The target is a DNA-binding transcriptional regulator of the MarR family, from Thermoactinomycetaceae. The site spans several helices and their connecting loops, mixing arginines and histidines with nonpolar side chains.

Target sequence: MSDRTQMTHDTIQAFQHVVHKLRRGIQQQLEENWGVADFVFLHQLHTQGPSKGSDLSSELNVTNSHVTQHVNRMVKKGWISRHRSTDDKRIVELAITPAGTEVYNEMVKRRFQYFQQLFHTLSDEELDSLLHLLQKLID

The starting design is a helical minibinder of 89 residues: MSEEEKEEAIELVEEFLEKLKEVGLIDEEEKEDLLEIFEKEVEKDFEDPADVLEDFFVYVGYVYGNPGMSEEQREVFEEVKEEIREILQ

Predicted complex (target, then binder):
């Protein structure tokens, strides 16, 4: 039996288990008043800035009708606002609000805290080594 | 949404998740967790099954999406979404 072949199998299985833990932790961070898709919409607007509904439809691979319905709910929550573009008043843009940014930052914070807990068993040196190894695979 | 519509949506999601399991994107434990999440989501204020299902598709796509899917898994994911969309209209 090849030791390298066995190590590869073991590494793949361990990696899949780690990924599974990460996904479960994210799922457990959902608040009752947060919709499952709210993070995805807020993340898109936070990173890209003001956007048209059609941009969100294309990026998230959903219909314009669904974007409109989801945005309506987030506007009611005060997390997204609509405004006319200063460059072309016929264009309505969607933007994250200060309240939406606060919620988004809380969502990000909870995910980061979960990841910190997951990595707690690693020393600083071990975590640095893991990062280095992962970068070799990404490169 | 009526209770009948909620039950129909849950059945569609269970079928969707089962197909994702068959192609190895999720395992049984993940399917159970995702179904529980959807069961809670469907109780929220949505106008119809299509709306809550599309939100759920966005969520699953984000958590399990590219680069996390093989080409085959991506094809099944998109195909089953379209099948459900056709069932609902």
């Amino acid at each position: 039996m090849s030791d390298r072949t066995q190590m590869t199998h073991d590494t793949i299985q361990a990696f899949q288990h780690v990924v599974h833990k990460l996904r479960r932790g994210i799922q457990q961070q959902l608040e009752e008043n947060w919709g499952v898709a709210d993070f995805v919409f807020l993340h898109q607007l936070h990173t890209q800035g003001p956007s048209k509904g059609s941009d969100l439809s294309s990026e998230l691979n959903v219909t314009n009708s669904h974007v409109t319905q989801h945005v309506n709910r987030m506007v009611k929550k005060g997390w997204i606002s609509r405004h006319r573009s200063t460059d072309d008043k016929r264009i309505v843009e969607l933007a994250i609000t200060p309240a939406g940014t606060e919620v988004y930052n809380e969502m990000v914070k909870r995910r980061f805290q979960y990841f910190q807990q997951l990595f707690h068993t690693l020393s600083d040196e071990e975590l640095d080594s893991l990062l280095h190894l992962l970068q070799k695979l990404i490169d | 949404m009526s209770e009948e519509e909620k039950e129909e949506a849950i059945e569609l999601v269970e079928e969707f998740l089962e197909k994702l399991k068959e192609v190895g994107l999720i395992d049984e434990e993940e399917k159970e967790d995702l179904l529980e999440i959807f069961e809670k989501e469907v109780e929220k204020d949505f106008e119809d099954p299509a709306d809550v299902l599309e939100d759920f598709f966005v969520y699953v796509g984000y958590v399990y999406g590219n680069p996390g899917m093989s080409e085959e898994q991506r094809e099944v994911f998109e195909e089953v979404k379209e099948e459900i969309r056709e069932i609902l209209q």

All structures and outcomes here are computed predictions, untested by experiment. Each step makes substitutions in the template, the best binder so far, and they are carried forward only if predicted affinity rises.

Step 1 changes E to Q at position 30, I to M at position 37 and Y to F at position 64. E30 touches target H20 and pairs with target R23, I37 meets target Q27, and Y64 lies against R23. Predicted affinity falls. M37 shifts to target L30 and V36, F64 stays on R23, and Q30 hydrogen bonds to H20. The lost salt bridge may be the cost.

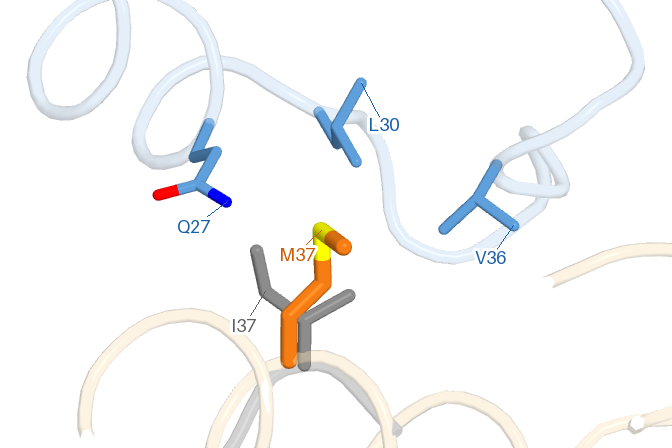
I to M at position 37, with the old side chain gray, the new one orange, and target Q27, L30 and V36 blue. Only one of the repeated predictions is pictured each time, with dashes for its possible hydrogen bonds; the text goes by what most predictions agree on, which may be fewer bonds.

Step 2 substitutes E to Q at position 54, which rests on target H66 from helix 3. Predicted affinity drops. Q54 keeps that contact and adds hydrogen bonds to target T63, so the missing negative charge may matter more at this arginine-rich site.

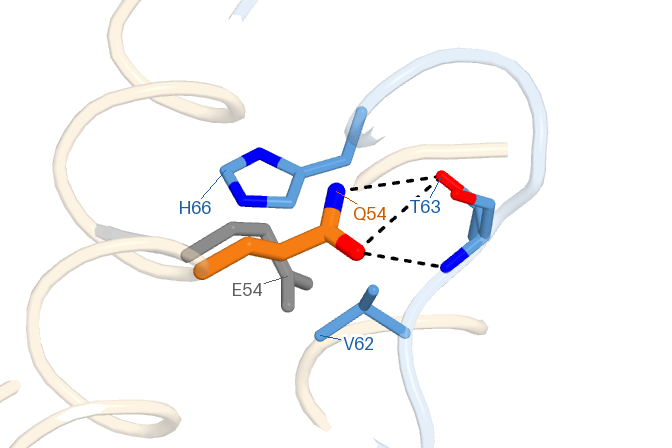
E to Q at position 54, beside target V62, T63 and H66.

Step 3 tries R to I at position 85, in helix 4, where the arginine grazes target N61. The result is lower predicted affinity. I85 only brushes target H66, and such faint contacts leave the loss unexplained.

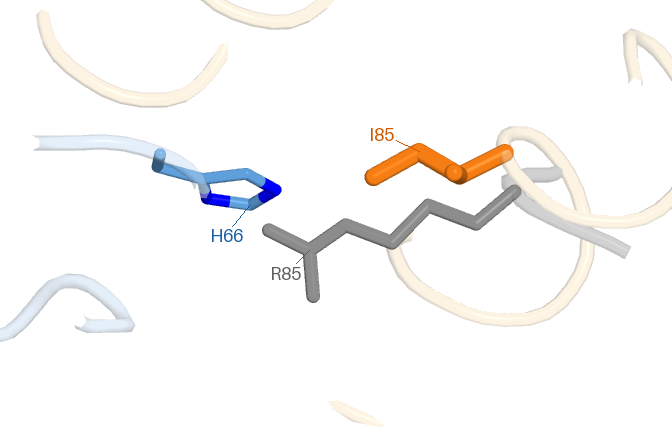
R to I at position 85 near target H66, with the old binder overlaid on the new pose.

Step 4 pairs F to Y at position 46, a loop residue against target R73, with Y to H at position 62, which covers target F39 and V40. Predicted affinity rises, and both enter the template. The new rings keep those contacts, and H62 adds a hydrogen bond to target R111. That bond plausibly helps, though neither substitution is tested alone.

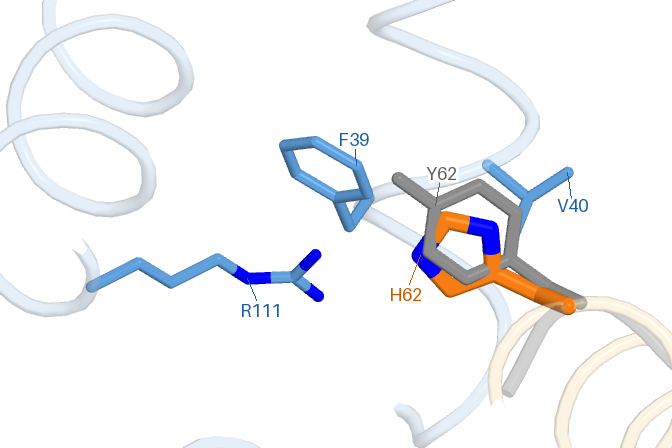
Y to H at position 62, with target F39, V40 and R111.

Step 5 alters helix 3: E to N at position 54, F to H at position 56 and V to I at position 63. The old residues touch target H66, V36 (faintly) and R23, respectively. Predicted affinity falls steeply. No reliable binding arrangement emerges, so new contacts cannot be read; perhaps replacing the nonpolar F56 disturbs the binder's own fold.

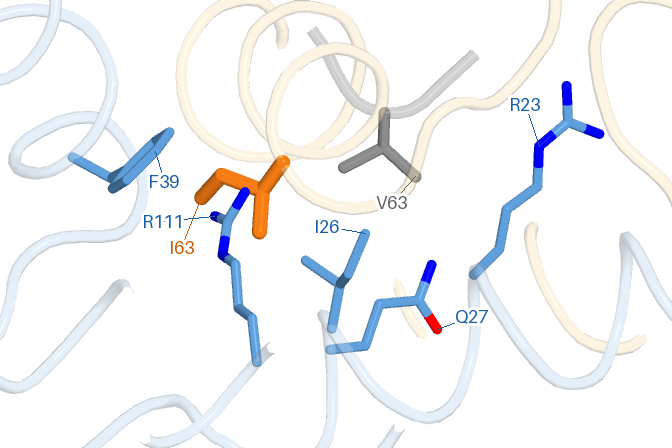
V to I at position 63, overlaid on the earlier pose near target R23, I26 and F39.

Step 6 makes Y to F at position 64 alone. The tyrosine lies along target R23 and, in this template, hydrogen bonds to target Q27. Predicted affinity barely moves, so Y64 stays. F64 keeps only the R23 contact, suggesting that the hydroxyl is dispensable.

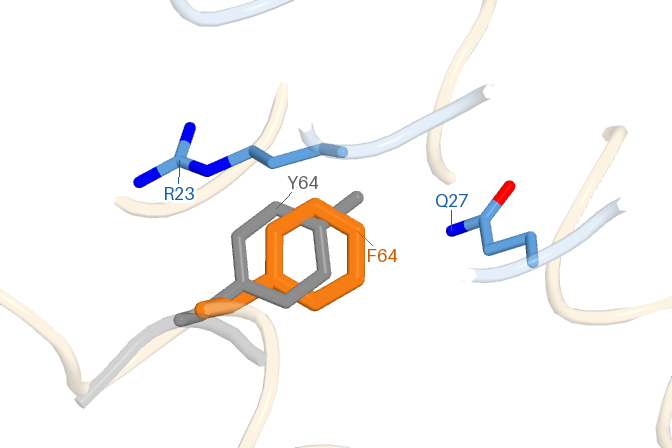
Y to F at position 64, beside target R23 and Q27.

Step 7 combines L to M at position 34, just within reach of target Q27, and H to K at position 62, which engages target F39, V40 and R111. A large fall in predicted affinity follows. M34 has no lasting target contact, and K62 retains only V40. Lysine probably lacks the flat face that suits F39, and R111 may repel its charge.

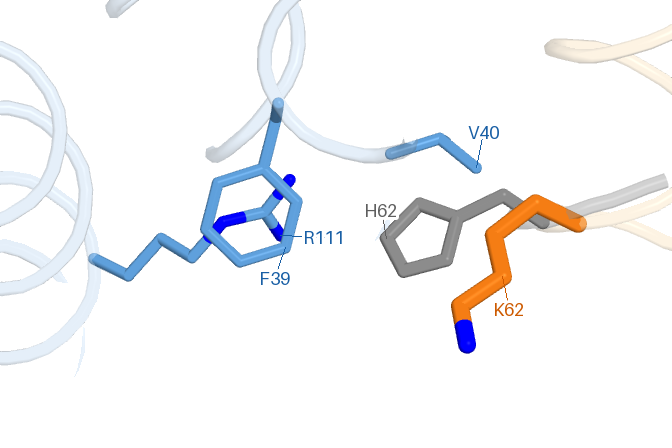
H to K at position 62, with target F39, V40 and R111.

Step 8 changes D to E at position 55, Y to W at position 64 and E to N at position 78. D55 sits on target A37 and bonds to target H66, H70 and R73; Y64 meets target R23 and Q27; E78 bonds to target N61. Predicted affinity declines. W64 and N78 still reach R23 and N61, while E55 keeps its partners but approaches target D38. That like-charge repulsion could contribute, as could binder H62 losing target F39 and R111.

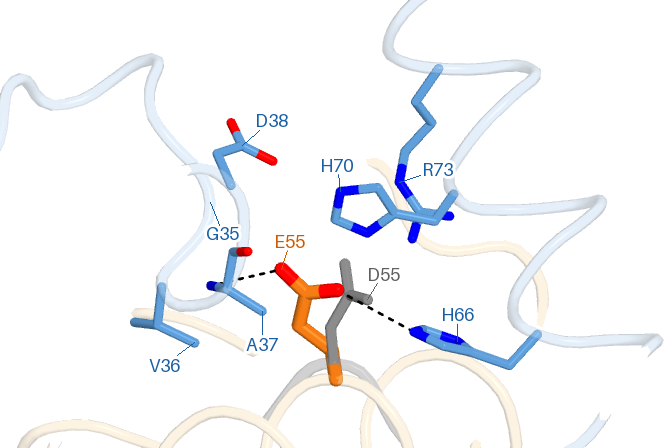
D to E at position 55, among target A37, D38, H66, H70 and R73.

Step 9 tries D to S at position 55, replacing the same aspartate between target A37, H66, H70 and R73. Predicted affinity rises, and S55 joins the template. Serine gives up the R73 salt bridge but hydrogen bonds to both histidines. A small, neutral side chain seems to suit a spot so near target D38.

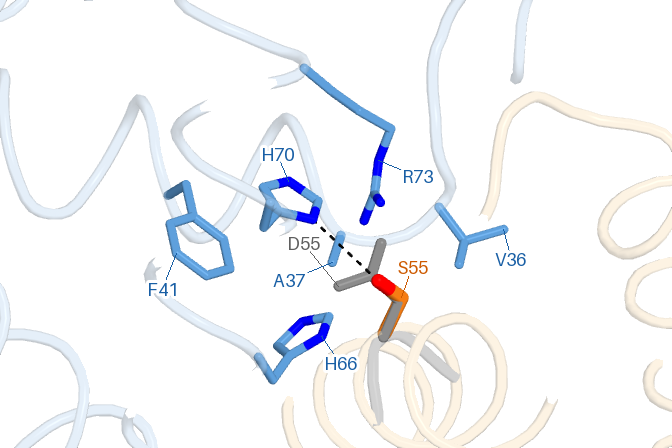
D to S at position 55, among target A37, H66, H70 and R73.

Step 10 brings D to S at position 27, I to L at position 37 and Y to F at position 64. The loop residue D27 has no regular target partner, I37 touches target Q27, and Y64 touches target R23. Predicted affinity climbs, and all three are kept. S27 remains free of the target and F64 stays on R23, while L37 spans target Q27, L30 and V36. This broader nonpolar contact is a plausible cause, though it is not isolated.

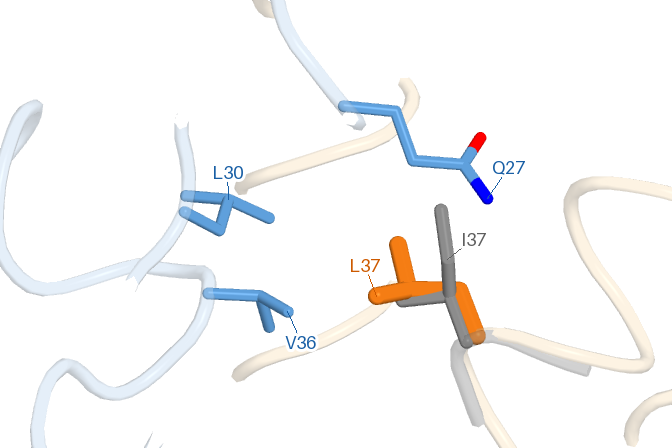
I to L at position 37, against target Q27, L30 and V36.

Step 11 makes I to R at position 10, off the interface, Y to H at position 46, on target R73, and F to Y at position 64, on target R23. Predicted affinity drops sharply. Y64 holds its contact, but H46 scarcely reaches R73, and binder S55 loses both histidine bonds. These losses may be responsible, or R10, still off the interface, may unsettle the fold.

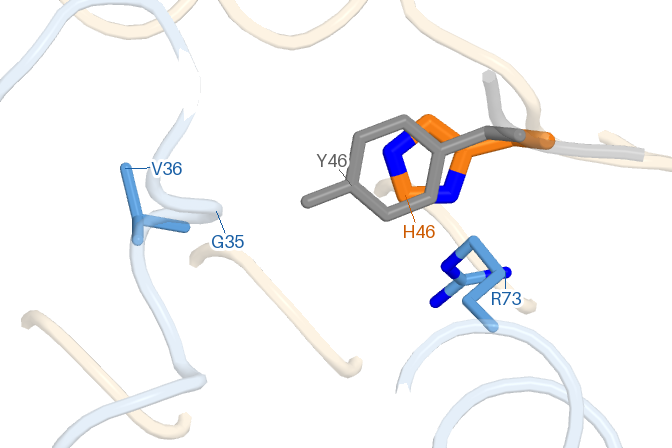
Y to H at position 46, near target G35, V36 and R73.

Step 12 couples L to F at position 34, which skims target Q27, with F to M at position 64, against target R23. Predicted affinity goes down. F34 still only skims Q27, and M64 nearly loses R23, hinting that a ring lies better along this arginine than a flexible chain does.

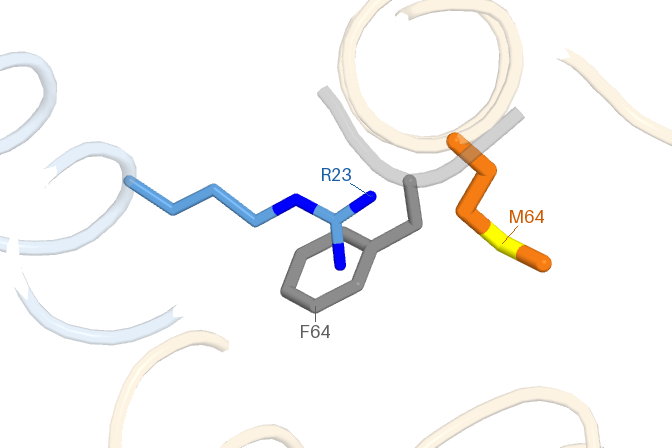
F to M at position 64, beside target R23.

Step 13 changes E to L at position 47, V to I at position 63 and F to V at position 64. E47 hydrogen bonds to target Q69, and the other two rest on target R23. The fall in predicted affinity is large. All three keep their neighbours, but L47 loses the hydrogen bond and I63 meets R23 only through a backbone bond. Losing both a polar contact and the ring may add up.

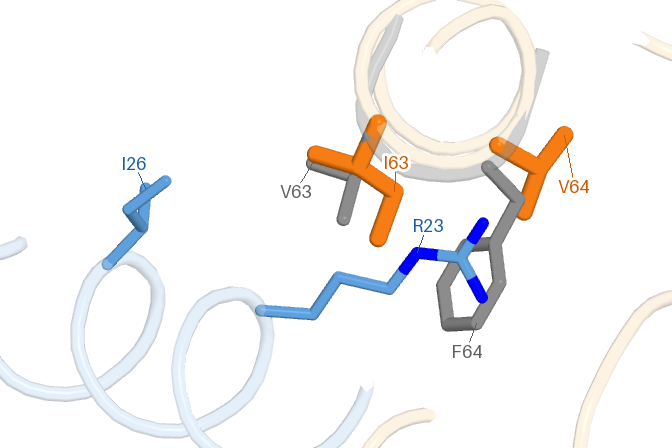
V to I at position 63 and F to V at position 64, near target R23 and I26.

Step 14 substitutes K to T at position 81, where the lysine hydrogen bonds to the backbone of target N61. Predicted affinity falls. Threonine is apparently too short to reach the target, and binder E78 loses its own bond to N61 as well.

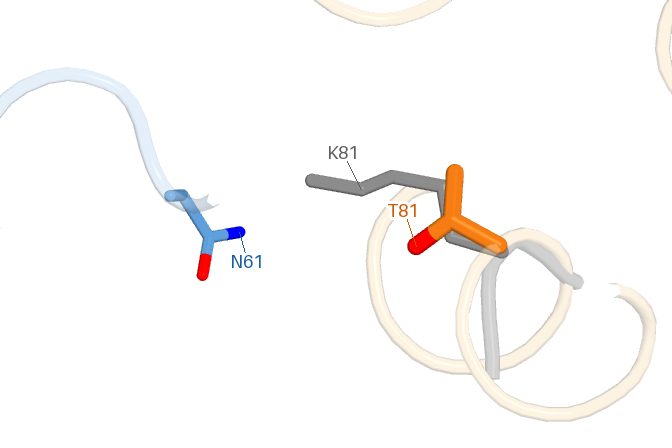
K to T at position 81, near target N61.

Step 15 tries E to D at position 78, another hydrogen-bond partner of target N61. Predicted affinity is about the same, and E78 stays. The shorter D78 hardly reaches N61, so that bond seems to add little by itself.

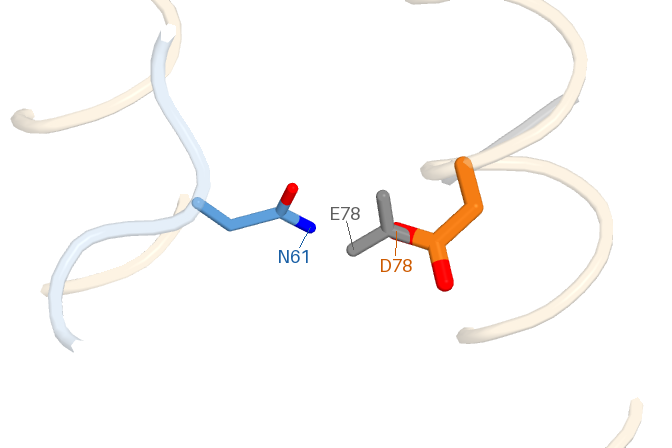
E to D at position 78, near target N61.

Step 16 makes D to Q at position 33, in helix 2, where the aspartate has a salt bridge to target R24 and a backbone hydrogen bond to target Q27. This lowers predicted affinity. Q33 only grazes target H20, R24 and Q27, probably because a neutral amide cannot replace the charge pair.

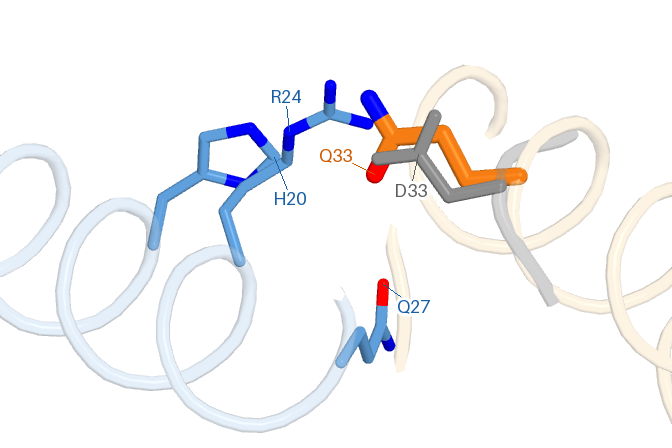
D to Q at position 33, with target H20, R24 and Q27.

Step 17 substitutes Y to G at position 46, where the ring leans on target R73. Predicted affinity plunges. Glycine makes no stable contact, and binder E41 and K44 lose hydrogen bonds to the target backbone at V36 and W34. The ring likely both covers R73 and steadies the binder's loop.

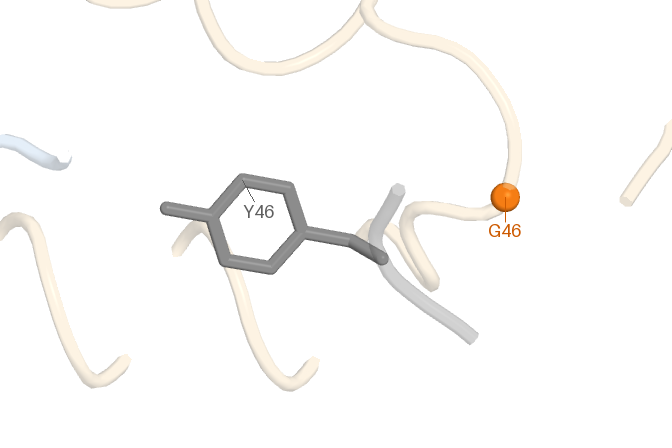
Y to G at position 46, with the old binder overlaid on the new pose and no target residue near enough to draw.

Step 18 changes E to P at position 30, D to E at position 45 and D to H at position 51. E30 pairs with target R23, D45 brushes target R73, and D51 engages target H66, Q69 and R73. Predicted affinity falls a long way. E45 gains a backbone bond to R73 and H51 bonds to target H70, but the salt bridges to R23 and R73 are gone. Their loss probably hurts, and proline may also distort helix 2.

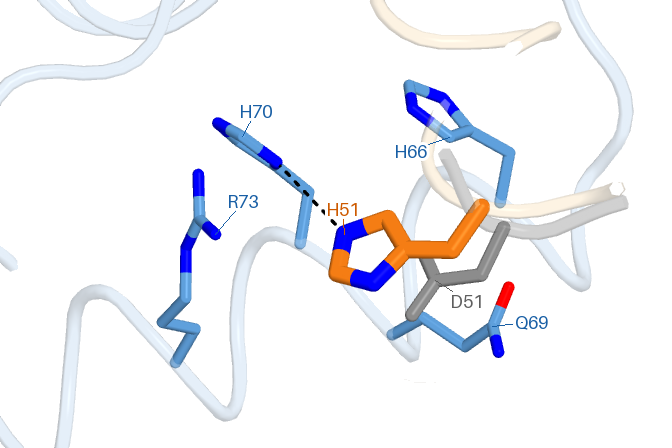
D to H at position 51, among target H66, Q69, H70 and R73.

Step 19 combines E to A at position 54, V to I at position 58 and R to N at position 85. E54 touches target H66, V58 sits on target A37 and V40, and R85 now bonds to the backbone of target N61. Predicted affinity comes out far lower. A54 stays on H66, N85 bonds to target S65, and I58 trades V40 for target F41, V62, H66 and H70. The whole binder shifts, possibly pushed by the bulkier isoleucine, although the three effects cannot be separated.

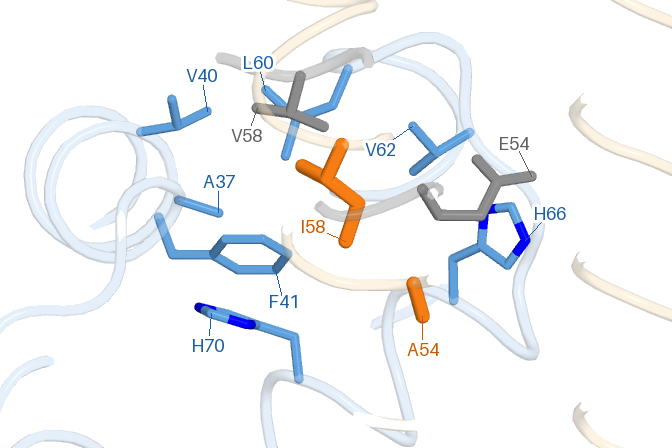
V to I at position 58 and E to A at position 54, near target A37, V40, F41, V62, H66 and H70.

The best design is the template from step 10: MSEEEKEEAIELVEEFLEKLKEVGLISEEEKEDLLELFEKEVEKDYEDPADVLESFFVYVGHVFGNPGMSEEQREVFEEVKEEIREILQ

It carries S27, L37, Y46, S55, H62 and F64 from steps 4, 9 and 10, and its predicted affinity is far above that of the starting design.

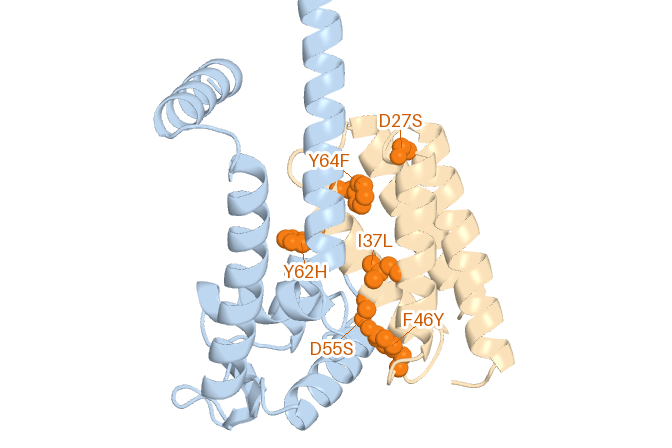
The final complex, with the target pale blue, the binder pale orange and the substituted side chains as orange spheres.

Against this target, the predictions favor acidic binder residues facing the arginines: E29 and D33 for target R24, E30 for target R23 and D51 for target R73, plus E54 beside target H66. Single substitutions support the charges at 33 and 54. They also favor rings at binder positions 46 and 64, lying along R73 and R23, with the clearest evidence at 46. Position 55 does best with a small, neutral hydrogen-bonding group for target H66 and H70, and positions 81 and 85 with long basic side chains near target N61. Less certainly, since they change only alongside others, binder L37 and V58 suit the nonpolar patch of target L30, V36, A37 and V40, and binder H62 links target F39 and V40 with R111.

The predictions argue against neutralizing those acids, stripping the ring from position 46 or shortening K81. Combined substitutions also cast doubt on a longer acid at 55, extra bulk at 58, lysine at 62 and proline in helix 2.